Client: Which surface does the binder cover? The target is a cupin domain-containing protein from Actinomycetes, possibly just one domain of it.

Target sequence: MPGSVLRLSDSQSVEIRACTAEALELCSAWAPSGSPPPRHWHPRQSERFRVTGGELTVELDGARRVLTEGEEIDVPACTVHRMWNAGAVPATAAWTVRPPLRTTEMFRAVDAGLGPLRAVLLLARFRAEYRIGPVPRRRRTR

Starting minibinder: NSGKTLKELIEELLELAKSFVELMKDPIKEFDESKSDEKEEKIFKDYDKQYEKKVEEIVKTDDLIKEKLQ

Consultant: It covers a nonpolar helical patch, including L117, V120, L121 and A124, and a loop running through I132, P134 and P136. Arginines line the site, among them R125, R127, R131, R137 and R139. The binder lays two helices across this surface. Every structure and binding outcome here is predicted by computation, not measured.

Client: Binder D62, in the second helix, rests against target L121 and forms a salt bridge with R125. After D62->N, is binding predicted to be more or less avid?

Consultant: Far less avid. N62 still touches L121, but the bridge is gone, as is the neighboring one from binder D63 to R125. Binder I58 and V59 lose their contacts too. Asparagine keeps the shape without the charge, so that charge probably anchors this end of the helix.

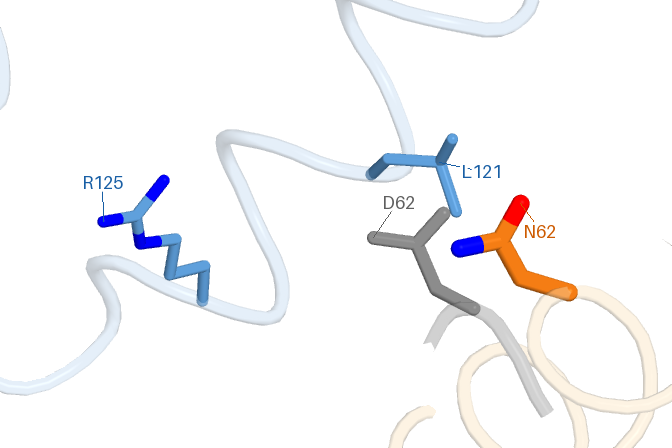
D62->N beside target L121 and R125, with the old side chain gray, the new one orange and target residues blue. Here and below, any dashes link polar atoms that lie close in one sampled model; the text goes by what most predictions agree on, which may be fewer bonds.

Client: Binder V21, in the first helix, only grazes target V120. Does V21->A bring stronger predicted binding than the starting design?

Consultant: No, it weakens. A21 makes no lasting target contact, and binder F20 leaves A124, amid other gains and losses. Valine's extra bulk may support the surrounding packing.

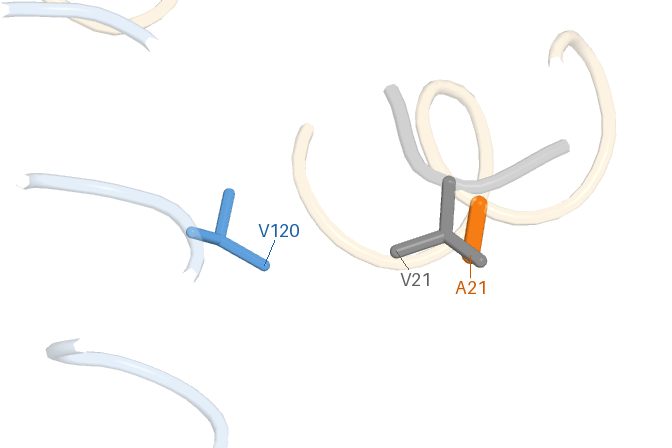
V21->A near target V120.

Client: Binder Y51 lies against target R127 and R131 and hydrogen bonds to R131. Compare Y51->D with the starting design: which is expected to bind more tightly?

Consultant: The starting design, by a wide margin. The variant cannot be placed reliably on the target. An acid beside arginines sounds attractive, but their long stems also offer nonpolar surface, which aspartate is probably too small and polar to cover.

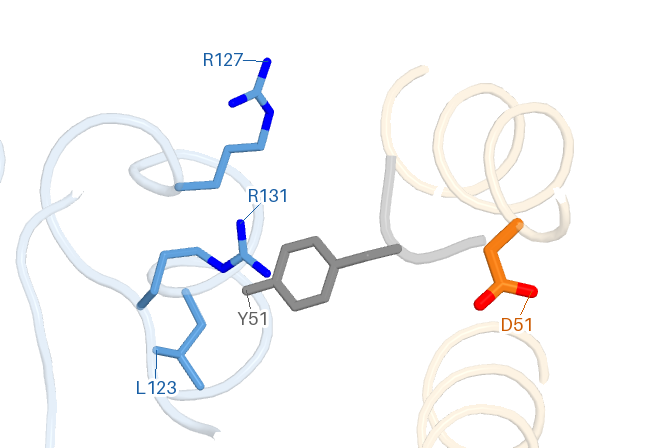
Y51->D laid onto the earlier design's pose, with target L123, R127 and R131.

Client: Binder Y47 just brushes target R131 and I132. After Y47->N, is modelled binding more or less avid?

Consultant: Less avid, it seems. N47 has no steady hold on the target, although binder F20 and M24 pick up L123. The ring may help fill the space between the binder's helices and the target.

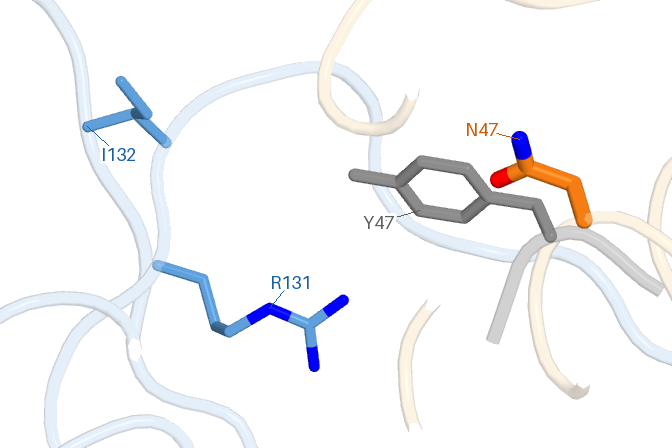
Y47->N near target R131 and I132.

Client: Binder I58 sits against target A124. Does I58->T strengthen predicted binding?

Consultant: No, it roughly matches the starting design. T58 still meets A124, though binder Y51 and E52 lose some contact with the arginines. Threonine is branched like isoleucine and apparently covers enough of that small residue.

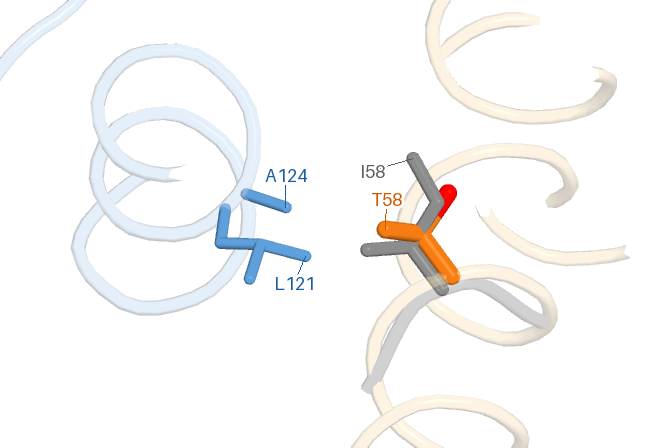
I58->T beside target L121 and A124.

Client: Binder S34, in the connecting loop, has only glancing contact with target R137. Which is predicted to bind more tightly, S34->Q or the starting design?

Consultant: Neither; they look equivalent. Q34 skims target G62 instead. Binder I28 gains I132 while D37 loses its bridge to R137, among other shifts that may cancel out.

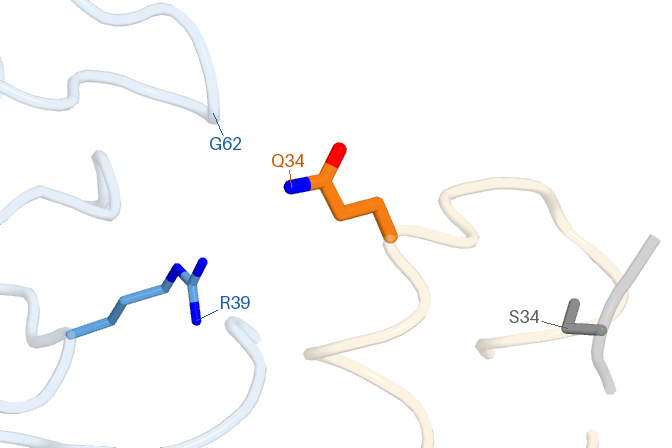
S34->Q with target R39 and G62, the old binder laid onto the new pose.

Client: Binder V59 leans on target R125. After V59->Y, is the binder expected to bind more or less avidly?

Consultant: Far less avidly. Y59 touches A124 and R125 and hydrogen bonds to their backbone, but binder D62 and D63 lose their bridges to R125, and I58 leaves A124. The large ring seems to displace more valuable interactions. As with D62->N, losing the grip on R125 accompanies a large drop.

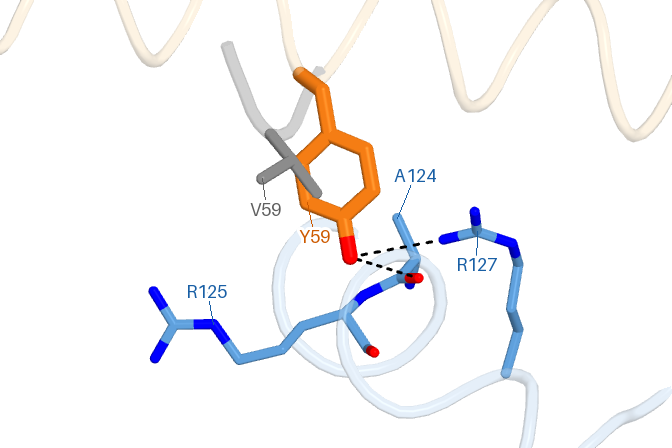
V59->Y beside target A124, R125 and R127.

Client: Binder P27, in the first helix, touches target P134. Does P27->Y bring stronger predicted binding?

Consultant: Yes, stronger binding results. Y27 keeps that contact and adds a hydrogen bond to the P134 backbone, though a few contacts elsewhere lapse, including the D37 bridge to R137. Aromatic rings sit well against proline, and removing a proline may also steady the binder's helix. This design becomes the current lead.

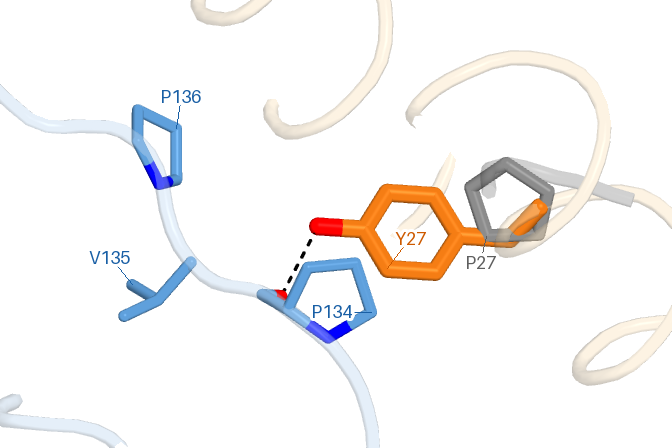
P27->Y beside target P134, V135 and P136.

Client: Binder V55 nestles against target A124 and R127. Compare V55->S with the current lead: which is modelled as the tighter binder?

Consultant: The V55->S variant. S55 touches the same residues, while binder E52 gains contact with R127, I58 reaches L121 and the D37 bridge to R137 returns. A smaller side chain may let the helix settle closer. The current lead now carries both P27->Y and V55->S.

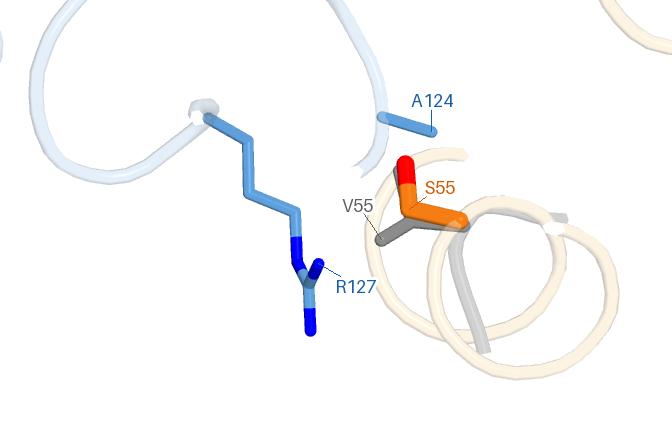
V55->S beside target A124 and R127.

Client: Binder F20 covers target V120 and A124. After F20->L, is predicted binding more or less avid?

Consultant: Apparently neither; it looks unchanged. L20 keeps V120 but no longer reaches A124. A sizable nonpolar side chain seems sufficient, with or without a ring.

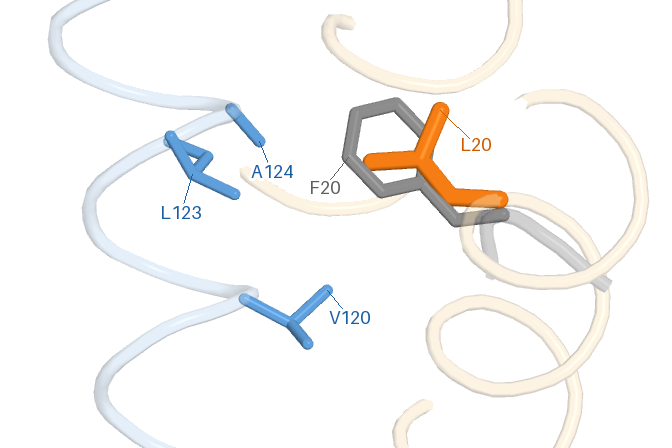
F20->L near target V120, L123 and A124.

Client: Back to binder V21 and its faint contact with target V120. Is V21->I expected to bind more strongly than the current lead?

Consultant: No, about equally. I21 rests properly against V120, while binder D37 loses its bridge to R137. Since alanine does worse, valine may already supply all the bulk that helps.

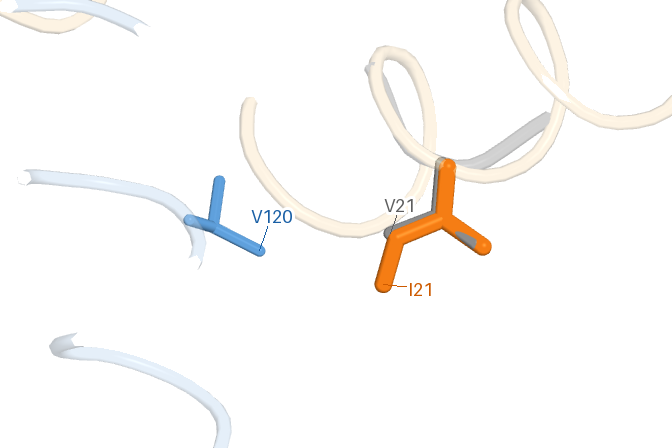
V21->I beside target V120.

Client: Binder F31 spreads over target P134, V135 and P136. Which is predicted to hold more tightly, F31->Y or the current lead?

Consultant: They look equivalent. Y31 keeps those contacts and hydrogen bonds to the V135 backbone, but binder E40 loses P136 and its own bond to the R137 backbone. One hydrogen bond may simply be traded for another.

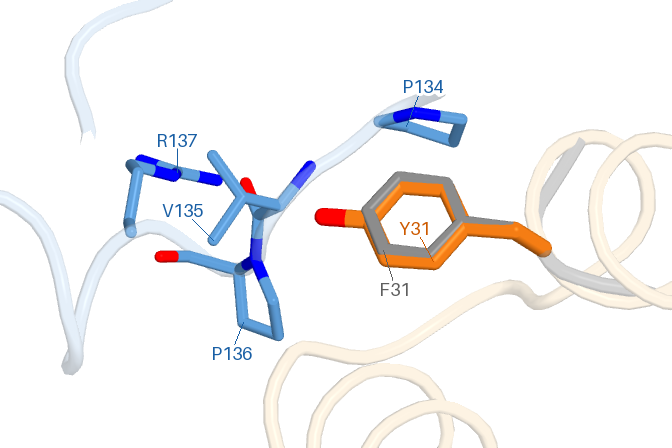
F31->Y along target P134, V135, P136 and R137.

Client: In the current lead, binder Y51 still lies against target R127 and R131. After Y51->I, is computed binding more or less avid?

Consultant: It looks unchanged. I51 keeps R127 but not R131, and binder D48 gains a bridge to R127 as nearby contacts shuffle. Set beside the aspartate result, this suggests that nonpolar bulk matters more than the ring or hydroxyl.

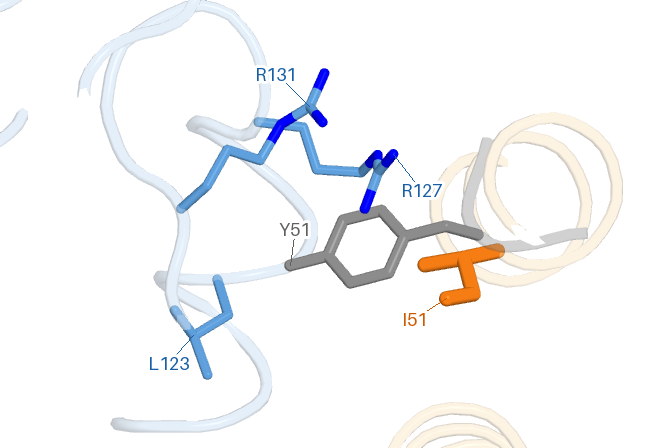
Y51->I near target L123, R127 and R131.

Client: Binder E56 hardly reaches target R127. Does E56->D strengthen predicted binding?

Consultant: No, it matches the current lead. D56 is just as marginal and keeps the charge, so length probably matters little at this edge.

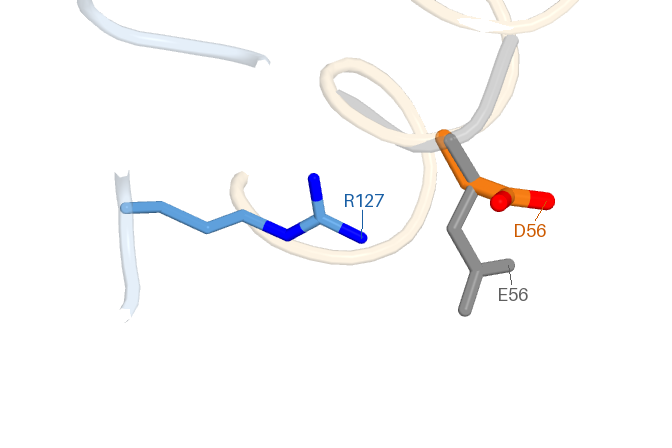
E56->D near target R127.

Client: And Y51->E, at the binder position against target R127 and R131? Is the variant or the current lead expected to bind more tightly?

Consultant: The current lead, by far. No trustworthy bound arrangement emerges for the variant. Glutamate is longer than aspartate yet also fares badly, while isoleucine is tolerated. The likely problem is putting an acid where nonpolar packing belongs, perhaps worsened by the binder's nearby D48 and E52.

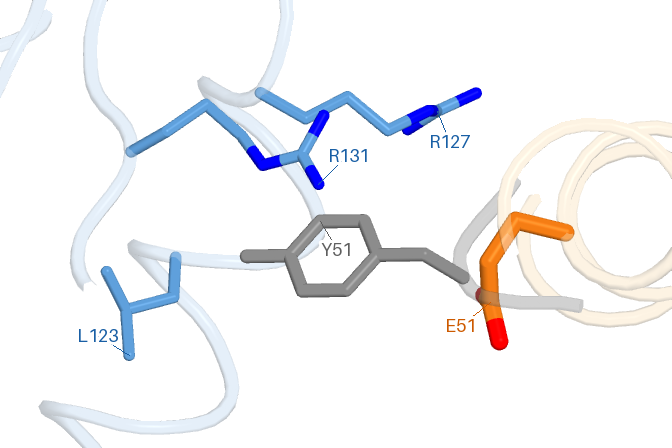
Y51->E laid onto the earlier design's pose, with target L123, R127 and R131.

Client: Binder I58 now touches both target L121 and A124. After I58->V, is modelled binding more or less avid?

Consultant: Neither, apparently. V58 keeps both contacts, and binder F20 picks up L123. Together with threonine, this suggests that a smaller branched side chain is enough.

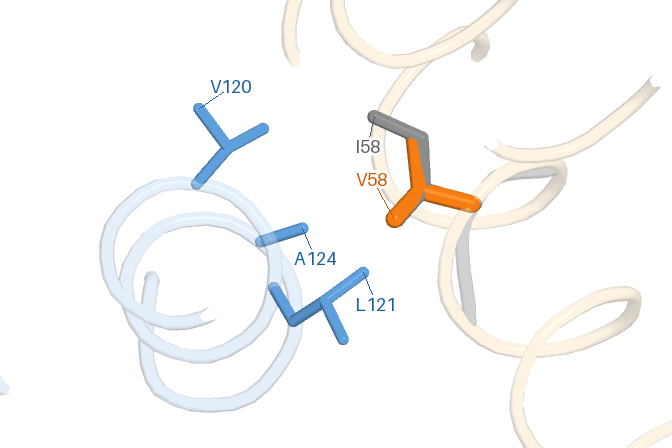
I58->V near target V120, L121 and A124.

Client: Binder E40 lies against target P136 and hydrogen bonds to the R137 backbone. Does E40->D bring stronger predicted binding than the current lead?

Consultant: No, binding weakens. D40 touches R137 and forms a salt bridge with it, but gives up P136 and the backbone bond. Binder Y27 also loses its hydrogen bond, and F31 slips off V135 and P136. Glutamate's extra reach probably keeps this loop seated against the binder.

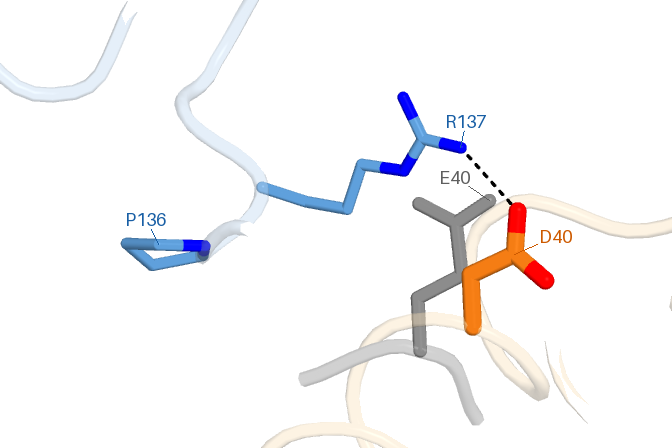
E40->D beside target P136 and R137.

Client: Which design comes out best overall?

Consultant: The one carrying P27->Y and V55->S. It is predicted to bind far better than the starting design, with a confidently modelled interface.

Its sequence is: NSGKTLKELIEELLELAKSFVELMKDYIKEFDESKSDEKEEKIFKDYDKQYEKKSEEIVKTDDLIKEKLQ

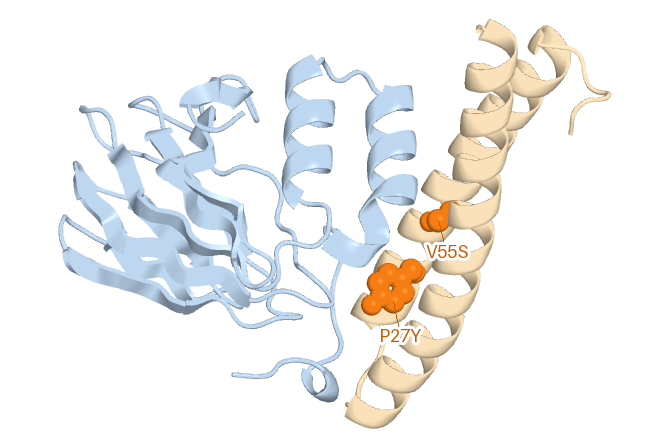
The whole final complex, target pale blue and binder pale orange, with the side chains that differ from the start as orange spheres.

Client: So what does this target want from a binder?

Consultant: The predictions favor nonpolar packing bordered by well-placed acids. Binder L13, L14, A17, F20 and M24 cover the target's greasy helix face, though only F20 among them is varied here, and it accepts leucine. Position 21 favors valine or isoleucine, 55 favors serine over valine, and 58 accepts isoleucine, valine or threonine.

Along the target's proline-rich loop, they favor tyrosine at binder position 27, an aromatic ring at 31 and glutamate at 40, with F44 also lying against W41 and P136. Among the arginines, they favor aspartate at 62 facing R125 and nonpolar bulk at 51. Binder D37, E41, D48, E52 and D63 supply further modelled salt bridges, whose individual worth is untested.

The predictions argue against acids at 51, neutralizing D62, a bulky ring at 59, shortening E40, and trimming V21 to alanine or Y47 to asparagine. A new hydrogen bond or salt bridge seems to help only when it costs less than it adds among the neighboring contacts.